# Nanobody mutations at a mixed charged and nonpolar site on methionyl-tRNA formyltransferase

The site on this Bacillota methionyl-tRNA formyltransferase sets methionines and leucines among acidic and basic side chains. A binder must cover the nonpolar surface while compensating any charges it strips of water. All structures and binding outcomes below come from computational prediction, not from measurement.

Target: MNIEIEPLFTERVDFDTFSKSDLRAVKIVNCEEVPKSSKLLKFTLDDGTNDERIILSGIKEFYRPEELIGKNVIAILNLPPRNMMGMESNGMLLSFECKVDGKEIVKLSFIDDGVIPGSKLY

Starting nanobody: QVQLQESGGGLVQPGGSLRLSCAASGTRIGLIPMGWYRQAPGKERELVASIDFHRYEEYAESVEGRFTISRDNVKNTLYLQMNSLKPEDTAMYYCRDIDSGSWGQGTQVTVSS

This is the structural model for those sequences.
Amino acid sequence: MNIEIEPLFTERVDFDTFSKSDLRAVKIVNCEEVPKSSKLLKFTLDDGTNDERIILSGIKEFYRPEELIGKNVIAILNLPPRNMMGMESNGMLLSFECKVDGKEIVKLSFIDDGVIPGSKLY
Amino acid sequence: QVQLQESGGGLVQPGGSLRLSCAASGTRIGLIPMGWYRQAPGKERELVASIDFHRYEEYAESVEGRFTISRDNVKNTLYLQMNSLKPEDTAMYYCRDIDSGSWGQGTQVTVSS
């Protein structure tokens, strides 16, 4: 089994820069395929507020929507909004990537079911 | 400092295929919007394909269905798979870090009968 992982950075980041990223637990309330897109899934997320958060992600080839609903994941919530396929995406779900025997492996950052949506990652 | 190095260009017959590579250093291509541009003689550089951190791909109408952009985050390398090449695809092809505006040196693609 041949495992390839991106090399670690040797450069340091300061805490002020790190602290600007708003990393939170979010719960996947709904997940659906995007019409006319072969790559995108549309996520409806509970971010701990009264409003539903929409994030789009090009991970359809790695997951079926039904296996994701109800899961908790880590997201960065304060990226600039992005329009994709006529929809506004607000943030990014964090994932892990590597290669095993030349095949790309992508996994979402699943977290414990006991984590409350909207909790700040430290 | 961002450095981008293209390779994979060459001479190919109409209908043929080429795969371009762009090796990057000084940035992590999986975290930023990256693109392939081309410049034919006497023309301005034009966007051919782009991919962003959401894995969202966009293509120029003239290449859609024939070209595929991809990346390998482990190798920090961007690719352009070009199929069903036409004489109109003849150009210098450039890799770009769209946010910083950095360019590679380019690789020549020539499609001739």

Numbering is sequential along each chain and follows no antibody scheme. Mutations are always in the nanobody, and each variant is compared with the template, the best design so far.

## 1. Arg55 to Gly

Arg55, in CDR2, lies against target Gly58 and forms salt bridges with Glu97 and Glu104. Removing its side chain is predicted to diminish binding greatly. No reliable pose emerges, probably because both target carboxylates lose their partner.

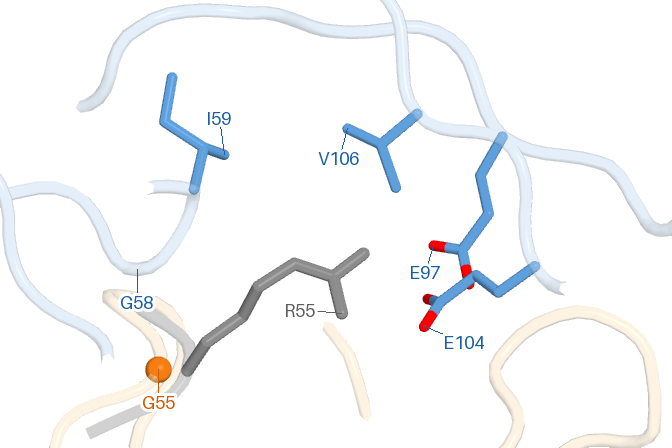
Arg55 to Gly near target Gly58, Glu97 and Glu104, with the old side chain gray, the new one orange and target residues blue. Here and below, any dashes link polar atoms that lie close in one sampled model; only those that persist from model to model count as bonds in the text.

## 2. Tyr56 to Arg

Tyr56 rests on the target's Leu40, Met84 and Met85. Arginine brings a large predicted loss and an uncertain pose. A charged group likely suits this nonpolar patch poorly.

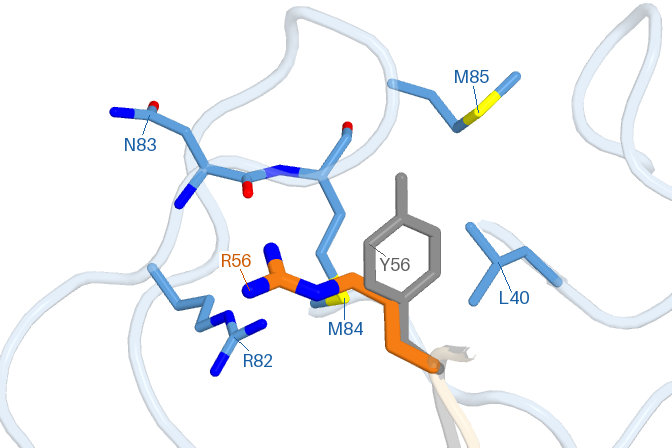
Tyr56 to Arg, overlaid on the template's pose, near target Leu40, Met84 and Met85.

## 3. Arg55 to Ile

A branched hydrocarbon replaces the arginine that pairs with target Glu97 and Glu104. The change is predicted to be strongly deleterious. The complex cannot be placed with confidence, suggesting that bulk is no substitute for charge.

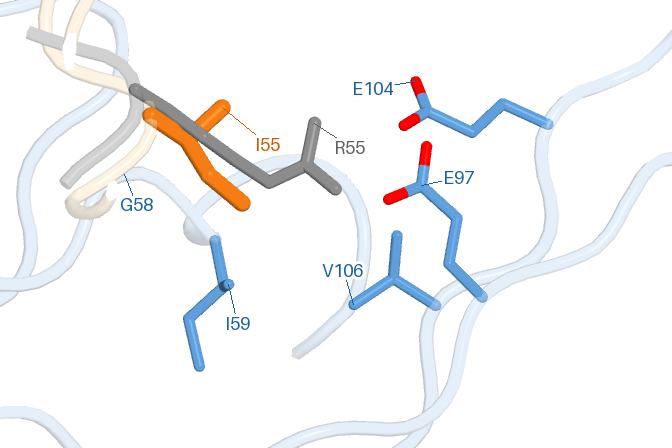
Arg55 to Ile near target Gly58, Glu97 and Glu104.

## 4. Pro33 to Tyr, Asp52 to Asn, Phe53 to Asn

Pro33, in CDR1, has no stable contact, Asp52 pairs with target Arg82, and Phe53 covers target Leu79 and Met92. Together the mutations are predicted to boost binding, and this variant becomes the template.

Asn52 only grazes the target, but Tyr33 leans on Arg82, and Asn53 hydrogen-bonds to it while still touching Met92. Nanobody Asp99, in CDR3, takes over the salt bridge. Surrounding Arg82 more fully may explain the gain, though no mutation can be credited individually.

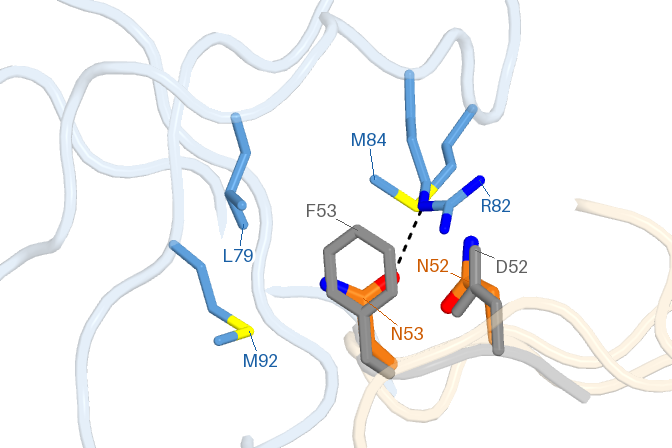
Phe53 to Asn and Asp52 to Asn near target Leu79, Arg82 and Met92.

## 5. Tyr56 to Phe

The ring lying on target Leu40, Met84 and Met85 loses its hydroxyl. This is predicted to be neutral, so the template keeps tyrosine. Phenylalanine preserves all these contacts, implying that the ring does the work.

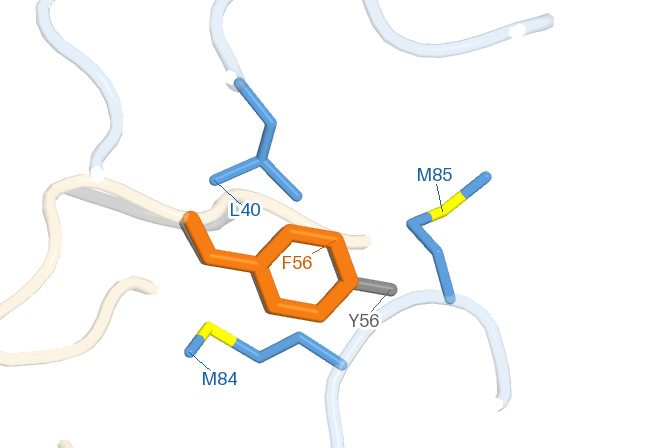
Tyr56 to Phe near target Leu40, Met84 and Met85.

## 6. Arg28 to Tyr, Tyr33 to Lys, Asn53 to His

Arg28 contacts target Phe9 and forms a salt bridge with Glu6, while Tyr33 and Asn53 flank target Arg82. A large predicted loss follows. His53 retains the hydrogen bond, but Tyr28 keeps only Phe9 and Lys33 scarcely reaches Arg82. Placing lysine near that positive charge may contribute, as may losing Glu6.

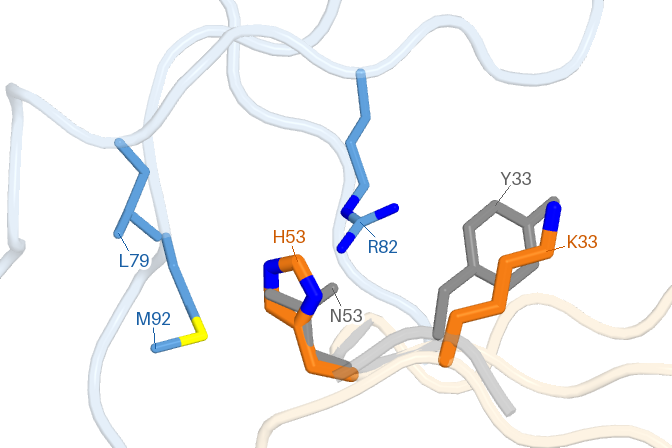
Asn53 to His and Tyr33 to Lys near target Arg82 and Met92.

## 7. Asn52 to Asp, Tyr56 to Glu, Glu57 to Tyr

Asn52 brushes target Arg82 and Met84, Tyr56 covers the nonpolar patch, and Glu57 pairs with target Lys39. The combination is predicted to diminish binding sharply, leaving no dependable pose. A carboxylate on the patch and a broken salt bridge are both plausible causes.

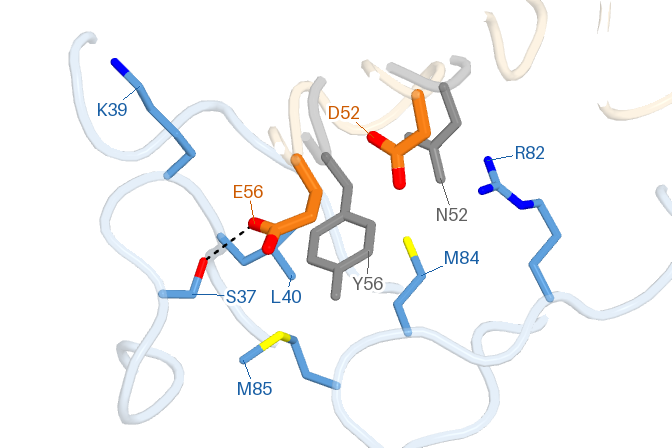
Tyr56 to Glu and Asn52 to Asp near target Leu40, Arg82, Met84 and Met85.

## 8. Arg55 to Leu

Arg55 spans target Gly58, Glu97 and Glu104. Leucine is predicted to be highly deleterious. It still touches Gly58, and nanobody Arg71 now reaches Glu97, but this apparently cannot replace an arginine engaging both glutamates.

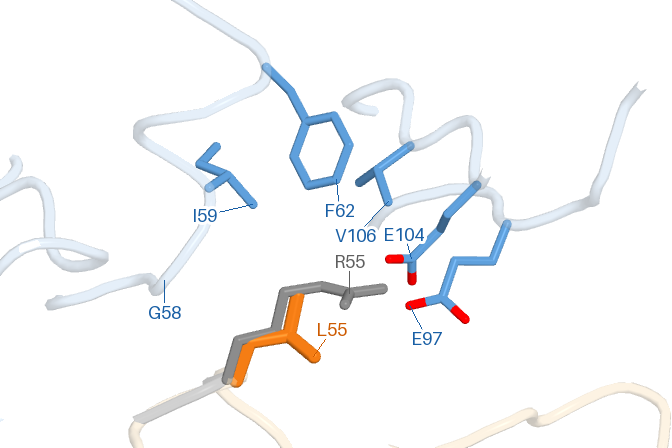
Arg55 to Leu near target Gly58, Glu97 and Glu104.

## 9. Arg28 to Phe, Asn52 to Asp, His54 to Asp

Arg28 engages target Glu6 and Phe9, and Asn52 is peripheral. His54 hydrogen-bonds to the backbone of target Leu56 and Gly58 and touches Met84 and Met92. Predicted binding is essentially unchanged, and the template stands.

Phe28 lies against both Glu6 and Phe9, Asp52 stays peripheral, and Asp54 keeps Met84 and the main-chain bond to Gly58. The Glu6 salt bridge thus seems dispensable here, although opposing effects could cancel.

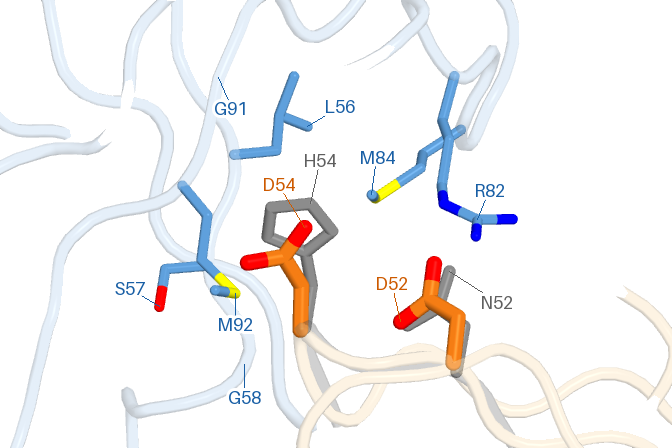
His54 to Asp and Asn52 to Asp near target Gly58, Arg82 and Met84.

## 10. Arg28 to Gln, Tyr33 to Asp, Asp99 to Arg

Arg28 pairs with target Glu6, while Tyr33 and Asp99 both engage target Arg82. The result is a predicted loss. Gln28 hydrogen-bonds to Glu6 but leaves Phe9. Asp33 gains a salt bridge to Arg82, yet Arg99 sets a like charge beside it, perhaps offsetting that bridge.

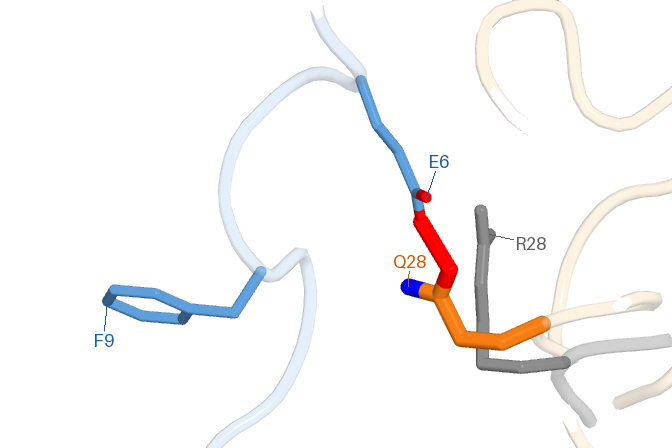
Arg28 to Gln near target Glu6 and Phe9.

## 11. Tyr56 to Asp, Glu57 to Gln, Asp99 to Tyr

The original residues contact the target's nonpolar patch, Lys39 and Arg82, respectively. Replacing them is predicted to diminish binding severely, and the pose is unresolved. A ring and two salt-bridge partners disappear together, so their shares cannot be separated.

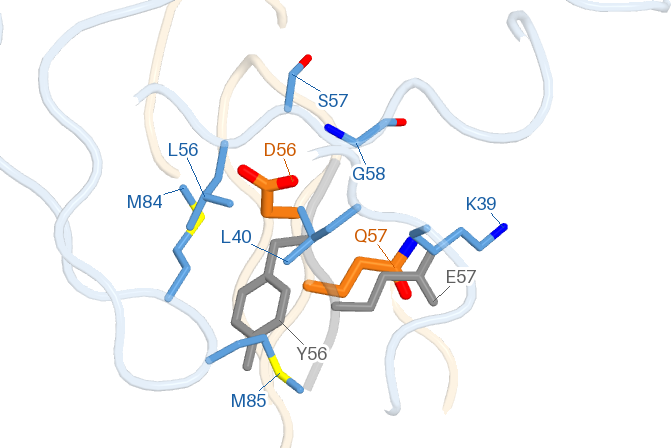
Tyr56 to Asp and Glu57 to Gln near target Lys39, Leu40, Met84 and Met85.

## 12. Tyr33 to Met, Tyr56 to Ile, Asp99 to Ser

Tyr33 and Asp99 contact target Arg82, and Tyr56 covers Leu40, Met84 and Met85. The predicted loss is large, with no trustworthy pose. Isoleucine may be a poor stand-in for a flat ring, but Arg82 also loses its acidic partner.

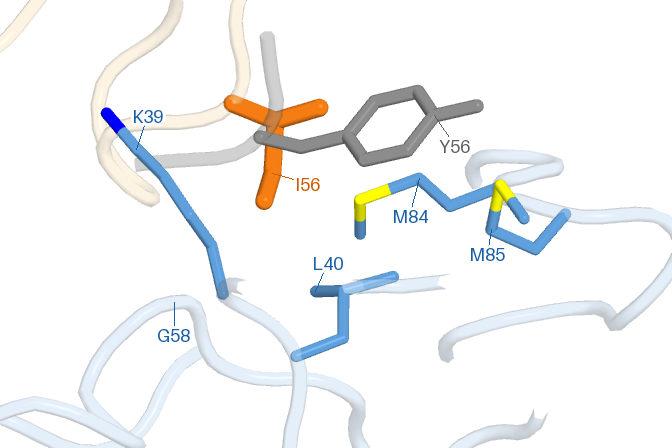
Tyr56 to Ile near target Leu40, Met84 and Met85.

## 13. Tyr56 to Asp

Here only the ring on target Leu40, Met84 and Met85 is replaced. Aspartate is predicted to be strongly deleterious and yields no credible pose. A short, charged side chain probably cannot cover the patch, and this mutation alone could account for variant 11.

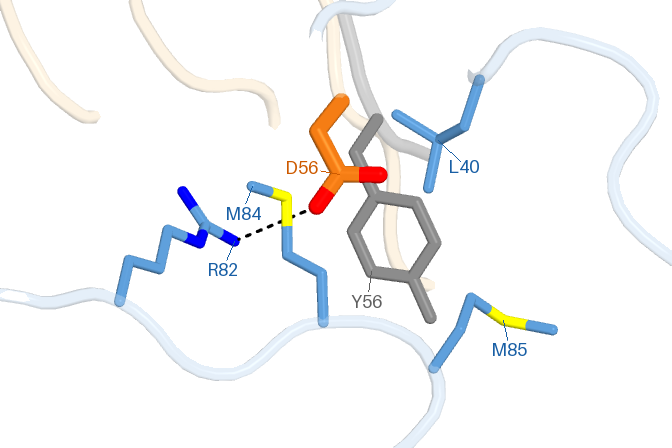
Tyr56 to Asp near target Leu40, Met84 and Met85.

## 14. Arg28 to His, Leu31 to Gly, Asn53 to Ile

Arg28 contacts target Glu6 and Phe9, Leu31 skims Arg82 and Met92, and Asn53 hydrogen-bonds to Arg82. These mutations are predicted to diminish binding. His28 bonds to Glu6 without Phe9, Gly31 has no lasting contact, and Ile53 keeps only Met92. The Asp99 salt bridge and the His54 bond to target Leu56 also vanish. Weaker engagement of Arg82 is one likely cause.

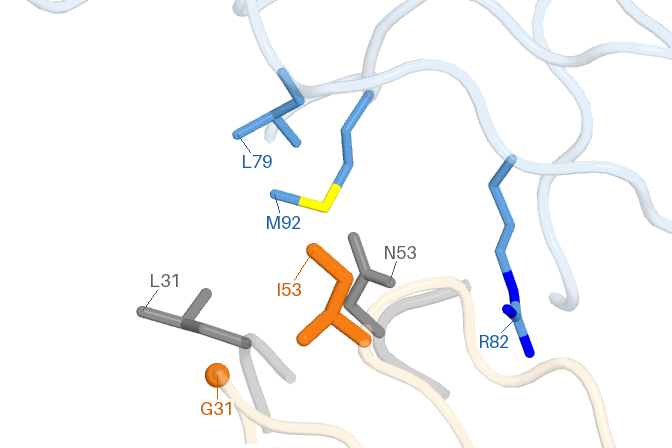
Asn53 to Ile and Leu31 to Gly near target Arg82 and Met92.

## 15. Asn52 to Thr, Tyr56 to Phe, Glu57 to Val

Asn52 makes marginal contact, Tyr56 sits on the nonpolar patch, and Glu57 pairs with target Lys39. A large predicted loss results, without a settled pose. Since Phe56 alone is tolerated, suspicion falls on Thr52 or the missing Lys39 salt bridge.

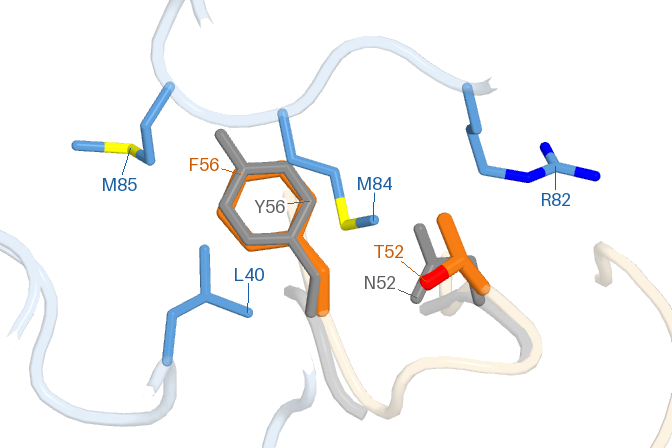
Tyr56 to Phe and Asn52 to Thr near target Leu40, Arg82, Met84 and Met85.

## 16. Leu31 to Phe, Asn52 to Tyr, Arg55 to Pro

Leu31 and Asn52 touch the target lightly, whereas Arg55 bridges its Glu97 and Glu104. The set is predicted to be deleterious. The nanobody shifts: Tyr52 meets Met84 and His54 finds new hydrogen bonds, but Phe31 has no steady partner and Asn53 loses its bond to Arg82. Pro55 cannot pair with the glutamates, which probably contributes.

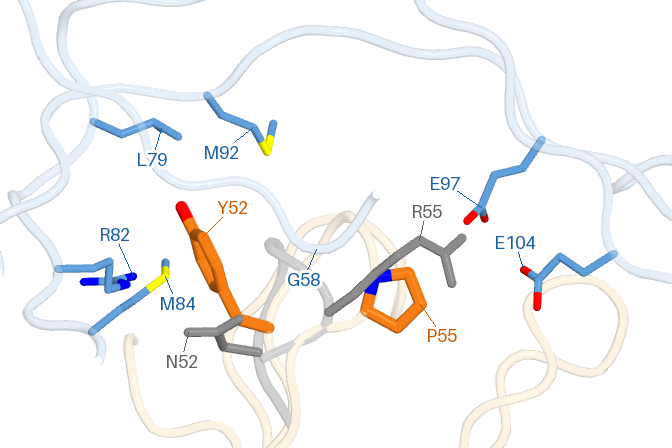
Arg55 to Pro and Asn52 to Tyr near target Met84, Glu97 and Glu104.

## 17. His54 to Asn

His54 bonds to the backbone of target Leu56 and Gly58 and contacts Met84 and Met92. Asparagine is predicted to be beneficial and enters the template.

It keeps the Gly58 bond and the Met84 contact, while nanobody Tyr56 gains a hydrogen bond to the backbone of target Met85. The smaller residue may let the loop settle better, but its own contacts do not explain the gain.

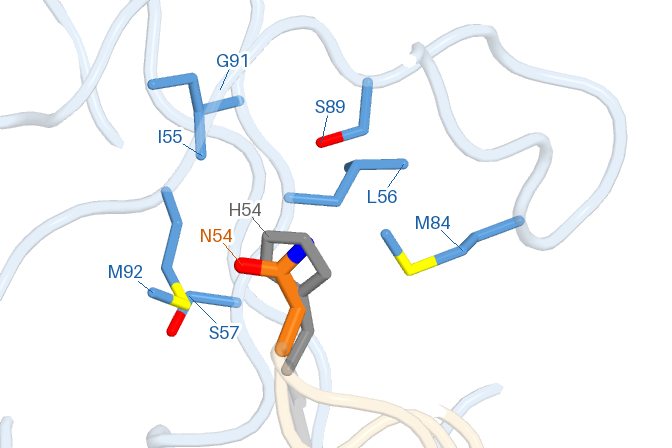
His54 to Asn near target Leu56, Met84 and Met92.

## 18. Leu31 to Phe, Tyr33 to Glu, Tyr56 to Phe

In this template, Leu31 only grazes target Met92 and Tyr33 only grazes Arg82, while Tyr56 covers the patch and bonds to Met85. The combination gives a predicted gain and is carried forward.

Phe31 packs against Met92, Glu33 forms a salt bridge with Arg82, and Phe56 keeps the nonpolar contacts without the hydrogen bond. Firming up two marginal contacts plausibly explains the result, though neither is tested alone.

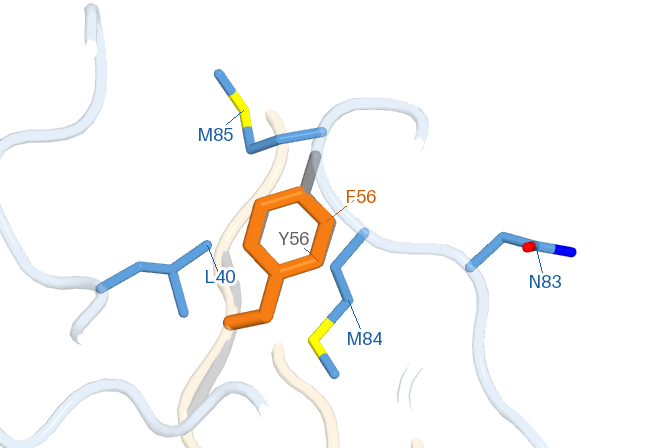
Tyr56 to Phe near target Leu40, Met84 and Met85.

## The final design and what the target wants

Variant 18 is the best overall, with a confidently modelled interface and a large predicted gain over the start. It carries Phe31, Glu33, Asn52, Asn53, Asn54 and Phe56.

Final nanobody: QVQLQESGGGLVQPGGSLRLSCAASGTRIGFIEMGWYRQAPGKERELVASINNNRFEEYAESVEGRFTISRDNVKNTLYLQMNSLKPEDTAMYYCRDIDSGSWGQGTQVTVSS

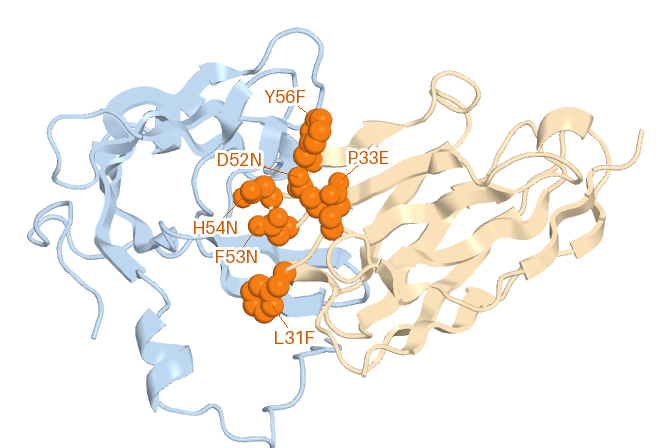
The final complex, with the target pale blue, the nanobody pale orange and side chains that differ from the start as orange spheres.

The predictions most clearly favor two CDR2 features: arginine at 55 to pair with target Glu97 and Glu104, and an aromatic ring at 56 to cover Leu40, Met84 and Met85. They also prefer asparagine to histidine at 54, whose main chain bonds to target Gly58.

Evidence from combined mutations favors surrounding target Arg82 with acids at 33 and 99 and a hydrogen-bonding residue at 53. It also supports Phe31 against target Met92, Glu57 opposite Lys39, and a residue at 28 that reaches both Glu6 and Phe9. The framework's Asp72, Asn73 and Val74 add contacts around target Glu97 and Lys99, but remain untested.

The predictions argue against uncharged replacements at 55, charged residues at 56 and, more tentatively, positive charge beside target Arg82 or loss of the acid at 57.